# Antibody substitutions against an XRE family regulator

The target is an XRE family transcriptional regulator from Bacteroidota, possibly one domain of the full protein.

Target sequence: MLMLNKMDFAERLKELRKRKGISQSELAELIEVHFTQVSRYERGETKPNAEAMTKLAKALDTTVDYLMNGTADDVVQDAGLEKELISRFKEVQSLDTEDKKTVLSLMDAYIAKTKIQTLLHAK

The site is mostly helical. It includes basic K14, R17 and K18, acidic E26, E29, E32, E42 and D61, polar Q24, S25, H34 and S39, and hydrophobic I22, L30 and F35.

The binder is an antibody Fv, starting from: VH: QVQLVQSGSEVKKPGASVKVSCKASGYSFIDSQISWVRQAPGQGLEWMGWIYVKFGRTKYGNNLQGRVTVTTDTSTATAYMEVRSLTSDDTAVYYCARGQLGVPGSVMAVWGQGTLVTVSS VL: DVVMTQSPLSLPVTLGQPASISCRSSQSLVDDDGDTGLNWFQQRPGQSPRRLIYKASDRDSGVPDRFSGSGSGTTFTLKISRVEAEDVGIYYCMQDLQLPYTFGQGTKVEIK

A model of the two together, with the target as the first chain:
């Protein structure tokens, strides 16, 4: 596809909320609305005003720009390698605590090895 | 294990204030939702309010608005609840209870031991 | 506010027999994800409340399997398959779907 079907605002909102593991009630509590308002946002029935958008972005650790527009990578470029890496990290987040810790330790060790190798071959 | 340890019982006169502490241990305090619940003698449970520690977001029950303030001190992992302008109707056991943001179904999963506040002239 | 109504308010029970407590909400407790914001608490004499059930039917860690929750929408049940002496106390349902969080009136369970 030269132009991908992207998630709209309602779908991005729902996906981010679910990735954070929080309920509609919890999100509503964080942004100071009734939970049915979050439901309406996620169904695409209403859009948040500027104040609500700012609160949503803070609660979901994202930007207003991403919520409204997505990213250029979602529209223009196949970011398969970047998307694959993000997908792997999402899978790592779903592991139990001990397995997650092991994967992170392996990543840390390999990154440290690479940095040491770079220092030893400094040009 | 998560534990919530509350401050000791208090006796107050009408018109005074009380501040109850709730110290958390064994867990990340920043990710907590701390609710406060009270129980008058021989009565049921009443939700008083909560705080989401990470965001400083608070909400209070309808009947206590204006008299109740919930705060936290993240350096000591302690939540506080203050009730001002006490009356005899405020005599109750006050509980703190903890949930973890981002853990489904965790609201009020862990409770403190309770703090008896007696308001009498 | 969501009104939570328990029945019965007093429940004398016989050891070893089943017991059942009902809770009704004035509004549906189900969100768009299908999660149900209904919790059950046990308060033994002289103790803090202890959560037994969340999401209507999920048992908390360390809660005996003789306790089970069921129900949907506005009507919920806590069952004890075989009552034991330590089950004496007051049981509360609570909704956390919307603010303010609200409790039922309580059901006092005592041995006949």
């Amino acid at each position: 596809m030269l132009m991908l079907n992207k998630m709209d605002f309602a779908e991005r909102l729902k996906e981010l909320r679910k990735r954070k593991g929080i309920s509609q009630s919890e999100l509503a509590e964080l942004i100071e609305v009734h939970f049915t308002q979050v439901s309406r946002y996620e169904r695409g029935e209403t859009k948040p005003n500027a104040e609500a958008m700012t609160k949503l972005a803070k609660a979901l650790d994202t930007t207003v720009d991403y919520l409204m527009n997505g990213t250029a990578d979602d529209v223009v470029q196949d970011a398969g390698l970047e998307k694959e890496l993000i997908s792997r990290f999402k899978e790592v987040q779903s592991l139990d605590t001990e397995d997650k810790k092991t994967v992170l330790s392996l990543m840390d060790a390999y990154i440290a090895k690479t940095k040491i190798q770079t220092l030893l071959h400094a040009k | 294990q998560v534990q919530l340890v509350q401050s000791g019982s208090e006796v107050k006169k009408p018109g005074a204030s009380v501040k109850v502490s709730c110290k958390a241990s064994g867990y990340s305090f920043i990710d907590s939702q701390i609710s406060w619940v009270r129980q008058a003698p021989g009565q049921g449970l009443e939700w008083m309010g909560w705080i989401y520690v990470k965001f400083g977001r608070t909400k209070y029950g309808n009947n206590l608005q204006g008299r109740v303030t919930v705060t936290t001190d993240t350096s000591t992992a302690t939540a506080y609840m203050e009730v001002r302008s006490l009356t005899s109707d405020d005599t109750a056991v006050y509980y703190c209870a903890r949930g973890q943001l981002g853990v489904p179904g965790s609201v009020m999963a862990v409770w403190g031991q309770g703090t008896l506040v007696t308001v009498s002239s | 506010d969501v009104v939570m109504t328990q029945s019965p308010l007093s429940l004398p029970v016989t050891l070893g027999q089943p017991a059942s407590i009902s809770c009704r909400s004035s509004q549906s407790l189900v969100d768009d994800d299908g999660d149900t914001g209904l919790n059950w608490f046990q308060q033994r004499p002289g103790q803090s409340p202890r959560r037994l059930i969340y999401k209507a039917s999920d048992r908390d860690s360390g809660v005996p399997d003789r306790f089970s929750g069921s129900g949907s929408g506005t009507t919920f049940t806590l069952k004890i398959s075989r009552v034991e002496a330590e089950d004496v106390g007051i049981y509360y349902c609570m909704q956390d779907l919307q603010l303010p969080y609200t409790f039922g009136q309580g059901t006092k369970v005592e041995i006949k």

Heavy- and light-chain residues carry the prefixes H: and L: and are numbered sequentially along each chain, not by an antibody scheme. Unprefixed residues belong to the target. All structures and binding effects here are computed, not observed. Each trial modifies the incumbent, the best design so far, and is compared with it.

## Trial 1: H:G102→D

H:G102, in CDR-H3, only grazes K20, G21, I22 and E26. Aspartate here is predicted to impair binding severely. The variant has no reliable modelled placement, so its contacts are unknown. A side chain may not fit so close to the target, and E26 could also repel the acid.

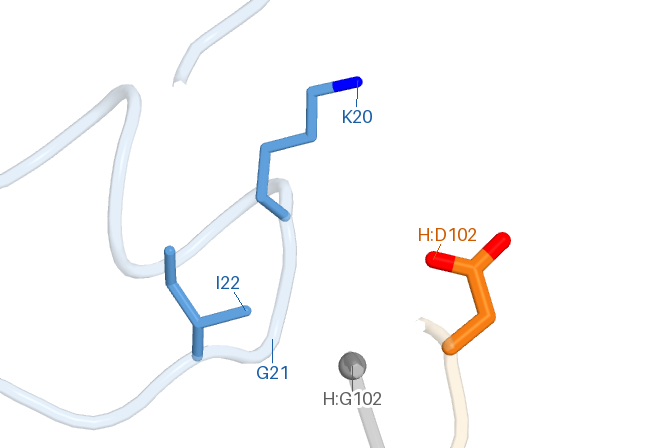
H:G102→D is overlaid on the incumbent's pose near K20, G21 and I22, with the old side chain gray, the new one orange and target residues blue. Each close-up shows one of several predicted models, with close polar atoms joined by dashes; the description keeps to bonds found in a majority of the models.

## Trial 2: H:R57→W

In CDR-H2, H:R57 lies against E32, forms a salt bridge with it and hydrogen-bonds to the E29 backbone. With tryptophan, computed binding goes down sharply, and no dependable pose emerges. A bulky, neutral ring probably cannot replace a flexible cation on this acidic surface.

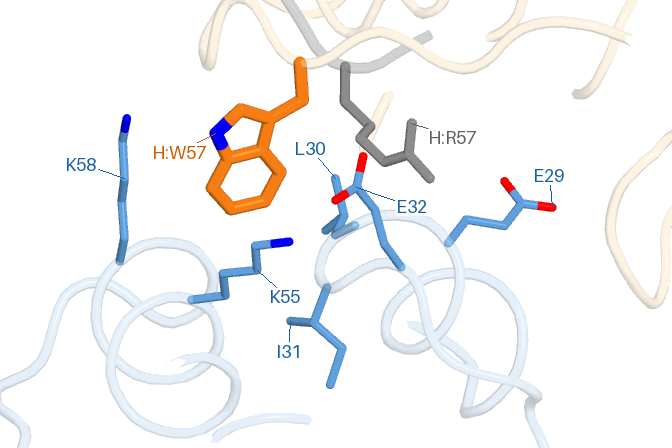
H:R57→W is shown with nearby residues including E29, L30 and E32.

## Trial 3: H:G102→F

The glycine that skims K20, G21, I22 and E26 now becomes phenylalanine. Predicted affinity falls steeply, and the docking is uncertain. Since acidic and aromatic replacements both fare badly, limited room or a need for glycine's backbone freedom seems a better explanation than charge.

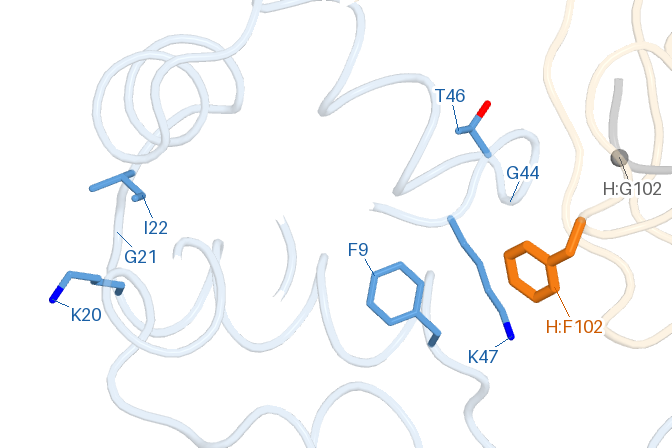
H:G102→F is shown with surrounding residues including K20, G21 and I22.

## Trial 4: L:D33→L

L:D33, in CDR-L1, forms salt bridges with R17 and K18. The modelled interaction gets much weaker with leucine, and the complex cannot be placed reliably. Leucine has no charge to offer this basic patch, which likely accounts for the loss.

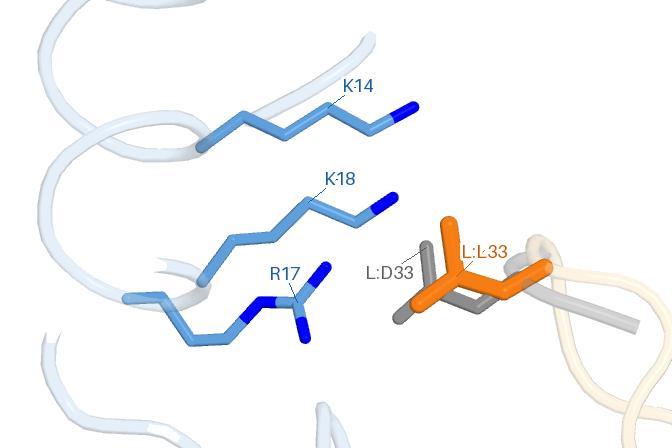
L:D33→L is overlaid on the incumbent's pose beside K14, R17 and K18.

## Trial 5: L:D31→S and L:D33→N

L:D31 brushes Q24, while L:D33 pairs with R17 and K18. Together the substitutions are predicted to be strongly deleterious, leaving no trustworthy pose. Losing the L:D33 charge would fit trial 4, but the two effects cannot be separated.

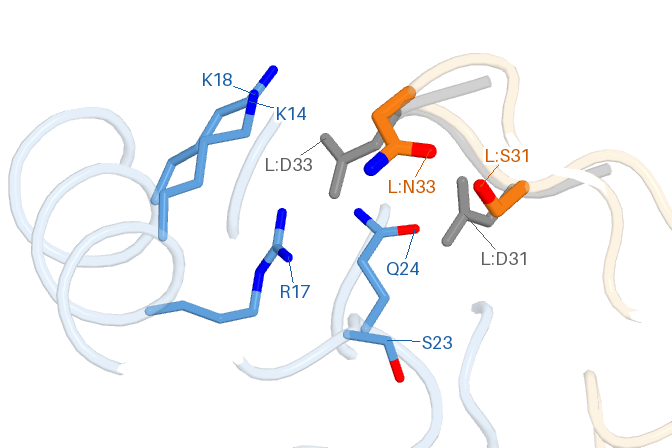
L:D31→S and L:D33→N are overlaid on the incumbent's pose near R17, K18 and Q24.

## Trial 6: L:D32→T

L:D32 rests against Q24, hydrogen-bonds to Q24 and S39, and forms a salt bridge with R43. Its backbone also bonds to Q24. Threonine sends computed binding far down, with no well-defined pose. Lost polar contacts could be responsible, as could a β-branched side chain that strains the loop.

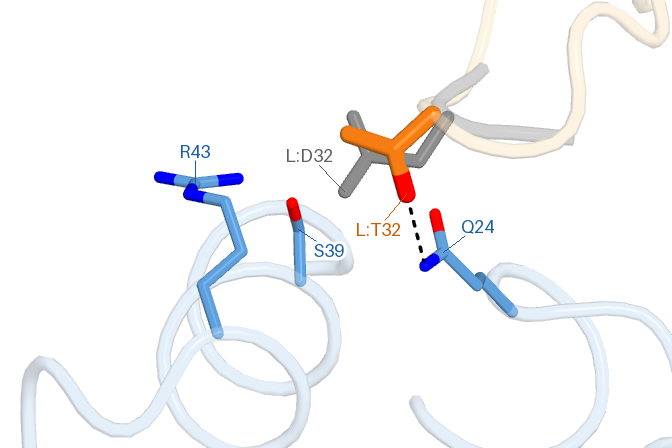
L:D32→T is shown with Q24, S39 and R43.

## Trial 7: L:D32→G

The same aspartate, engaging Q24, S39 and R43, becomes glycine. Predicted affinity rises, and this variant becomes the incumbent.

L:G32 keeps only the backbone hydrogen bond to Q24. L:D31 now packs against F35, while L:D33 comes close to the like charge of E42. Glycine may let the loop settle in a way that outweighs the lost contacts. If so, threonine's problem is more likely its shape than its lack of charge.

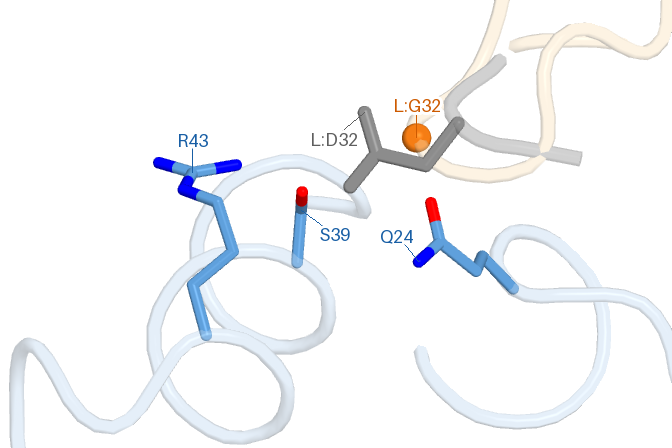
L:D32→G is shown with Q24, S39 and R43.

## Trial 8: L:D58→N

L:D58, in CDR-L2, has no persistent contact with the target. The amide is predicted to improve binding and is carried forward. L:N58 makes no lasting contact either, so contacts do not explain the gain, though a longer-range effect of removing the charge is possible.

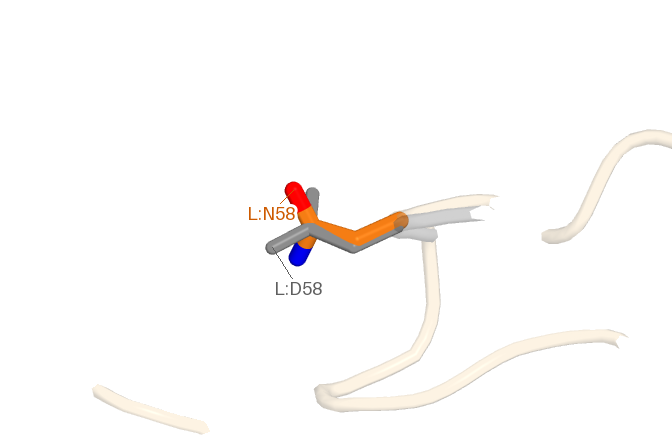
L:D58→N is shown with no target residue close enough to draw.

## Trial 9: H:K54→R

H:K54, in CDR-H2, forms a salt bridge with D61 in the starting design but only grazes it in the incumbent. Arginine is predicted to be neutral, and lysine stays. H:R54 finds no stable partner, suggesting that the choice of cation matters little at this edge.

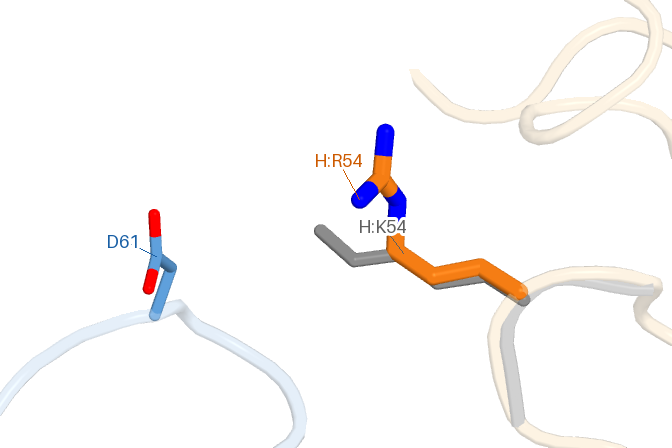
H:K54→R is shown with D61.

## Trial 10: H:L101→N

H:L101, in CDR-H3, nestles against I22, E26 and L30. With asparagine the modelled interaction gets far weaker, and the binder's placement becomes unreliable. A shorter, polar side chain is probably a poor cover for this largely hydrophobic patch.

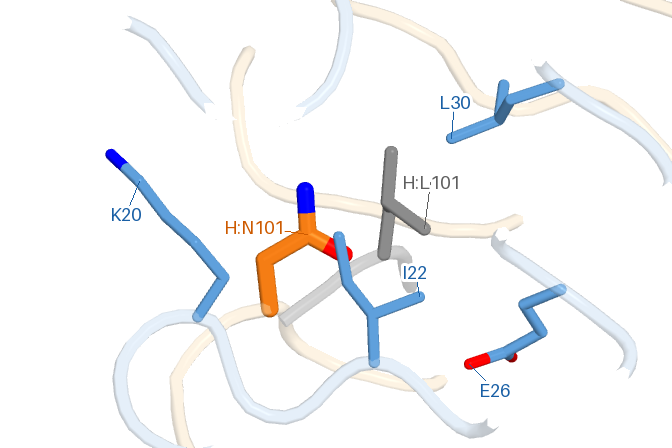
H:L101→N is shown with K20, I22, E26 and L30.

## Trial 11: L:D31→N

In the incumbent, L:D31 sits against F35. Asparagine is predicted to be strongly deleterious. L:N31 makes only glancing contact with Q24 and F35. Because the two side chains are similar in size, the carboxylate may help hold the loop in its packing position.

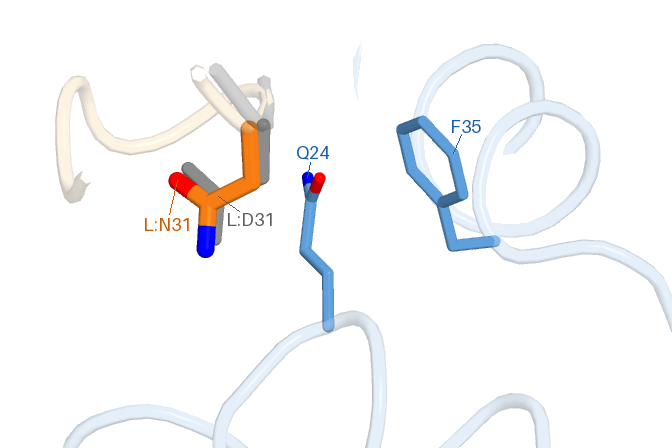
L:D31→N is shown with Q24 and F35.

## Trial 12: L:G32→D and L:L97→I

L:G32 bonds to Q24 through its backbone. L:L97, in CDR-L3, leans on F35 and makes a backbone hydrogen bond to S25. Computed binding drops sharply for the pair.

L:D32 regains its side-chain contacts with Q24, S39 and R43, and L:I97 keeps leucine's contacts. L:D33 is no longer near E42, but H:P104 loses its packing against G21. The fit may shift across both chains, although this trial alone cannot say which substitution is responsible.

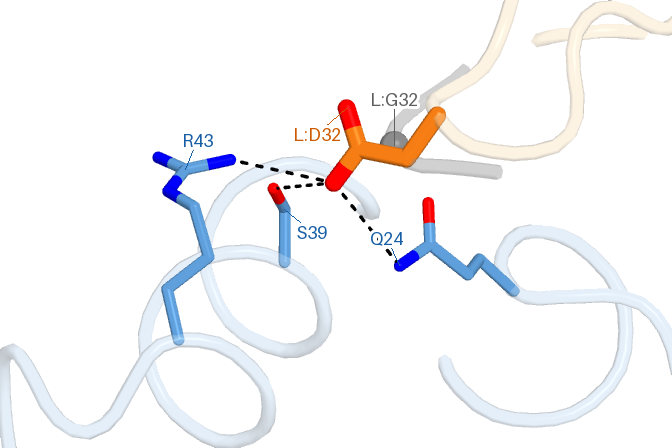
L:G32→D is shown with Q24, S39 and R43.

## Trial 13: L:L97→I

Here only the leucine contacting F35 and S25 changes. Predicted affinity is essentially unchanged, and the incumbent stands. Isoleucine preserves both interactions, so either isomer seems to suit F35. This points to L:G32→D as the main cause of the loss in trial 12, in agreement with trial 7.

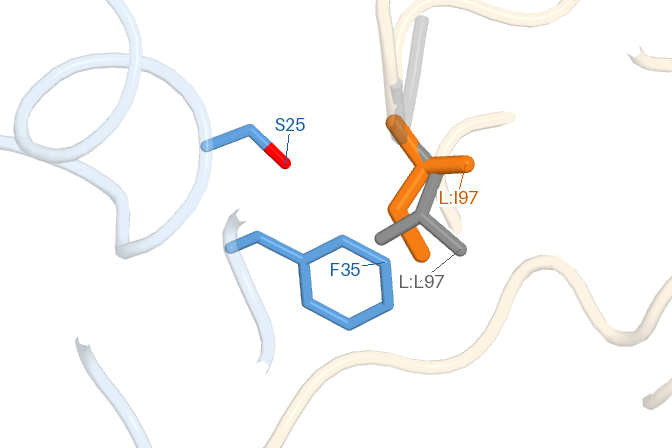
L:L97→I is shown with S25 and F35.

## Trial 14: H:R57→N and H:G102→D

H:R57 engages E32 and the E29 backbone, while H:G102 lightly touches K20, G21 and I22. The combination is predicted to impair binding greatly.

H:N57 keeps the bond to E29 but loses E32, and H:D102 only skims K20 and G21. H:L101 loses its packing with E26 and L30. New contacts from L:D33 to Q24 and from the L:D96 backbone to S25 evidently do not compensate. Both the missing salt bridge and a disturbed CDR-H3 could contribute, consistent with trials 1 to 3.

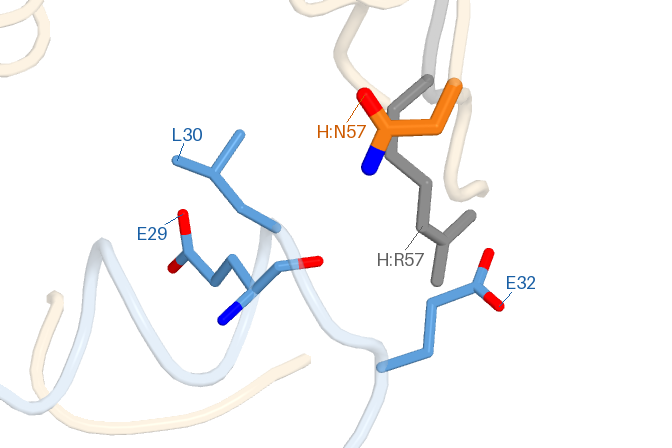
H:R57→N is shown with E29, L30 and E32.

## Trial 15: L:D96→N and L:Y101→H

In CDR-L3, L:D96 has marginal contact with S25 and E29, while L:Y101 lies against E29 and hydrogen-bonds to it. The modelled interaction gets stronger, and both substitutions are kept.

L:N96 makes a backbone hydrogen bond to S25. L:H101 keeps a hydrogen bond to E29 without the packing, and H:Q33 gains one to the same glutamate. Removing an acid near E29 may ease repulsion, and the smaller ring may make room, but neither substitution is tested alone.

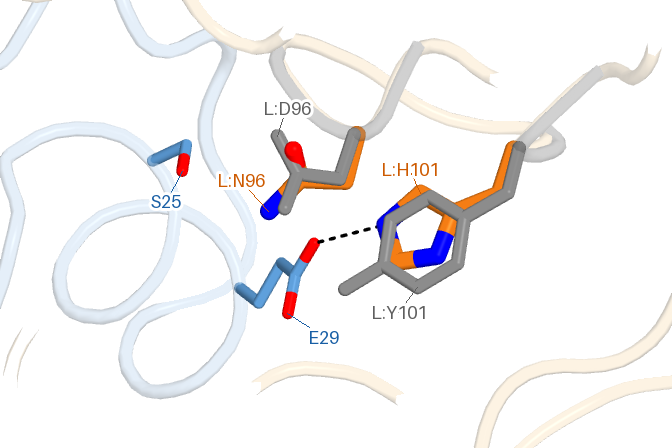
L:D96→N and L:Y101→H are shown with S25 and E29.

## The best design

The best design carries L:D32→G, L:D58→N, L:D96→N and L:Y101→H. Its interface is confidently modelled, and its predicted binding is far stronger than that of the start.

Final sequences: VH: QVQLVQSGSEVKKPGASVKVSCKASGYSFIDSQISWVRQAPGQGLEWMGWIYVKFGRTKYGNNLQGRVTVTTDTSTATAYMEVRSLTSDDTAVYYCARGQLGVPGSVMAVWGQGTLVTVSS VL: DVVMTQSPLSLPVTLGQPASISCRSSQSLVDGDGDTGLNWFQQRPGQSPRRLIYKASNRDSGVPDRFSGSGSGTTFTLKISRVEAEDVGIYYCMQNLQLPHTFGQGTKVEIK

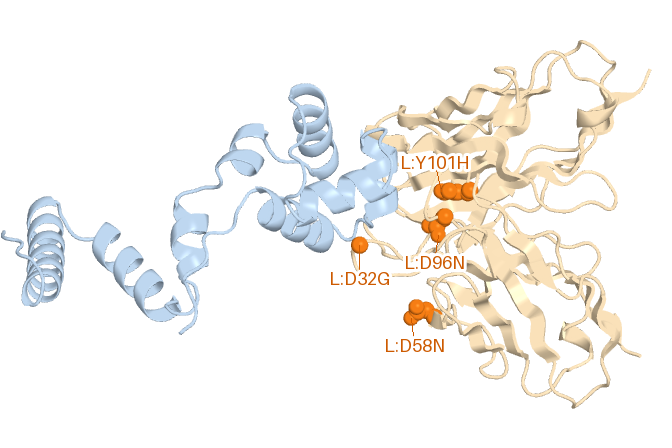
The final complex shows the target in pale blue and the binder in pale orange, with side chains that differ from the start as orange spheres.

## What the target wants

The predictions favor surrounding E29 with hydrogen-bond donors (H:Q33, H:Y52, H:R57 and L:H101) and packing partners (H:W50 and L:L99). They favor hydrophobic cover from H:L101 over I22 and L30, and leucine or isoleucine at L:97 against F35. H:F55 against L30, K58 and A59, and L:Q98 against H34 and F35, also carry the modelled interface but are never varied.

Charge preferences are local. The models favor arginine at H:57 for E32, aspartate at L:33 for R17, and aspartate at L:31 beside F35. They prefer neutral asparagine at L:58 and, in combination with L:H101, at L:96. H:54 accepts either lysine or arginine.

Glycine is the best residue tried at both H:102 and L:32. The predictions argue against adding side chains there, making H:101 polar, or removing the charges at H:57, L:31 and L:33. As L:32 shows, a residue with more contacts does not necessarily give better computed binding.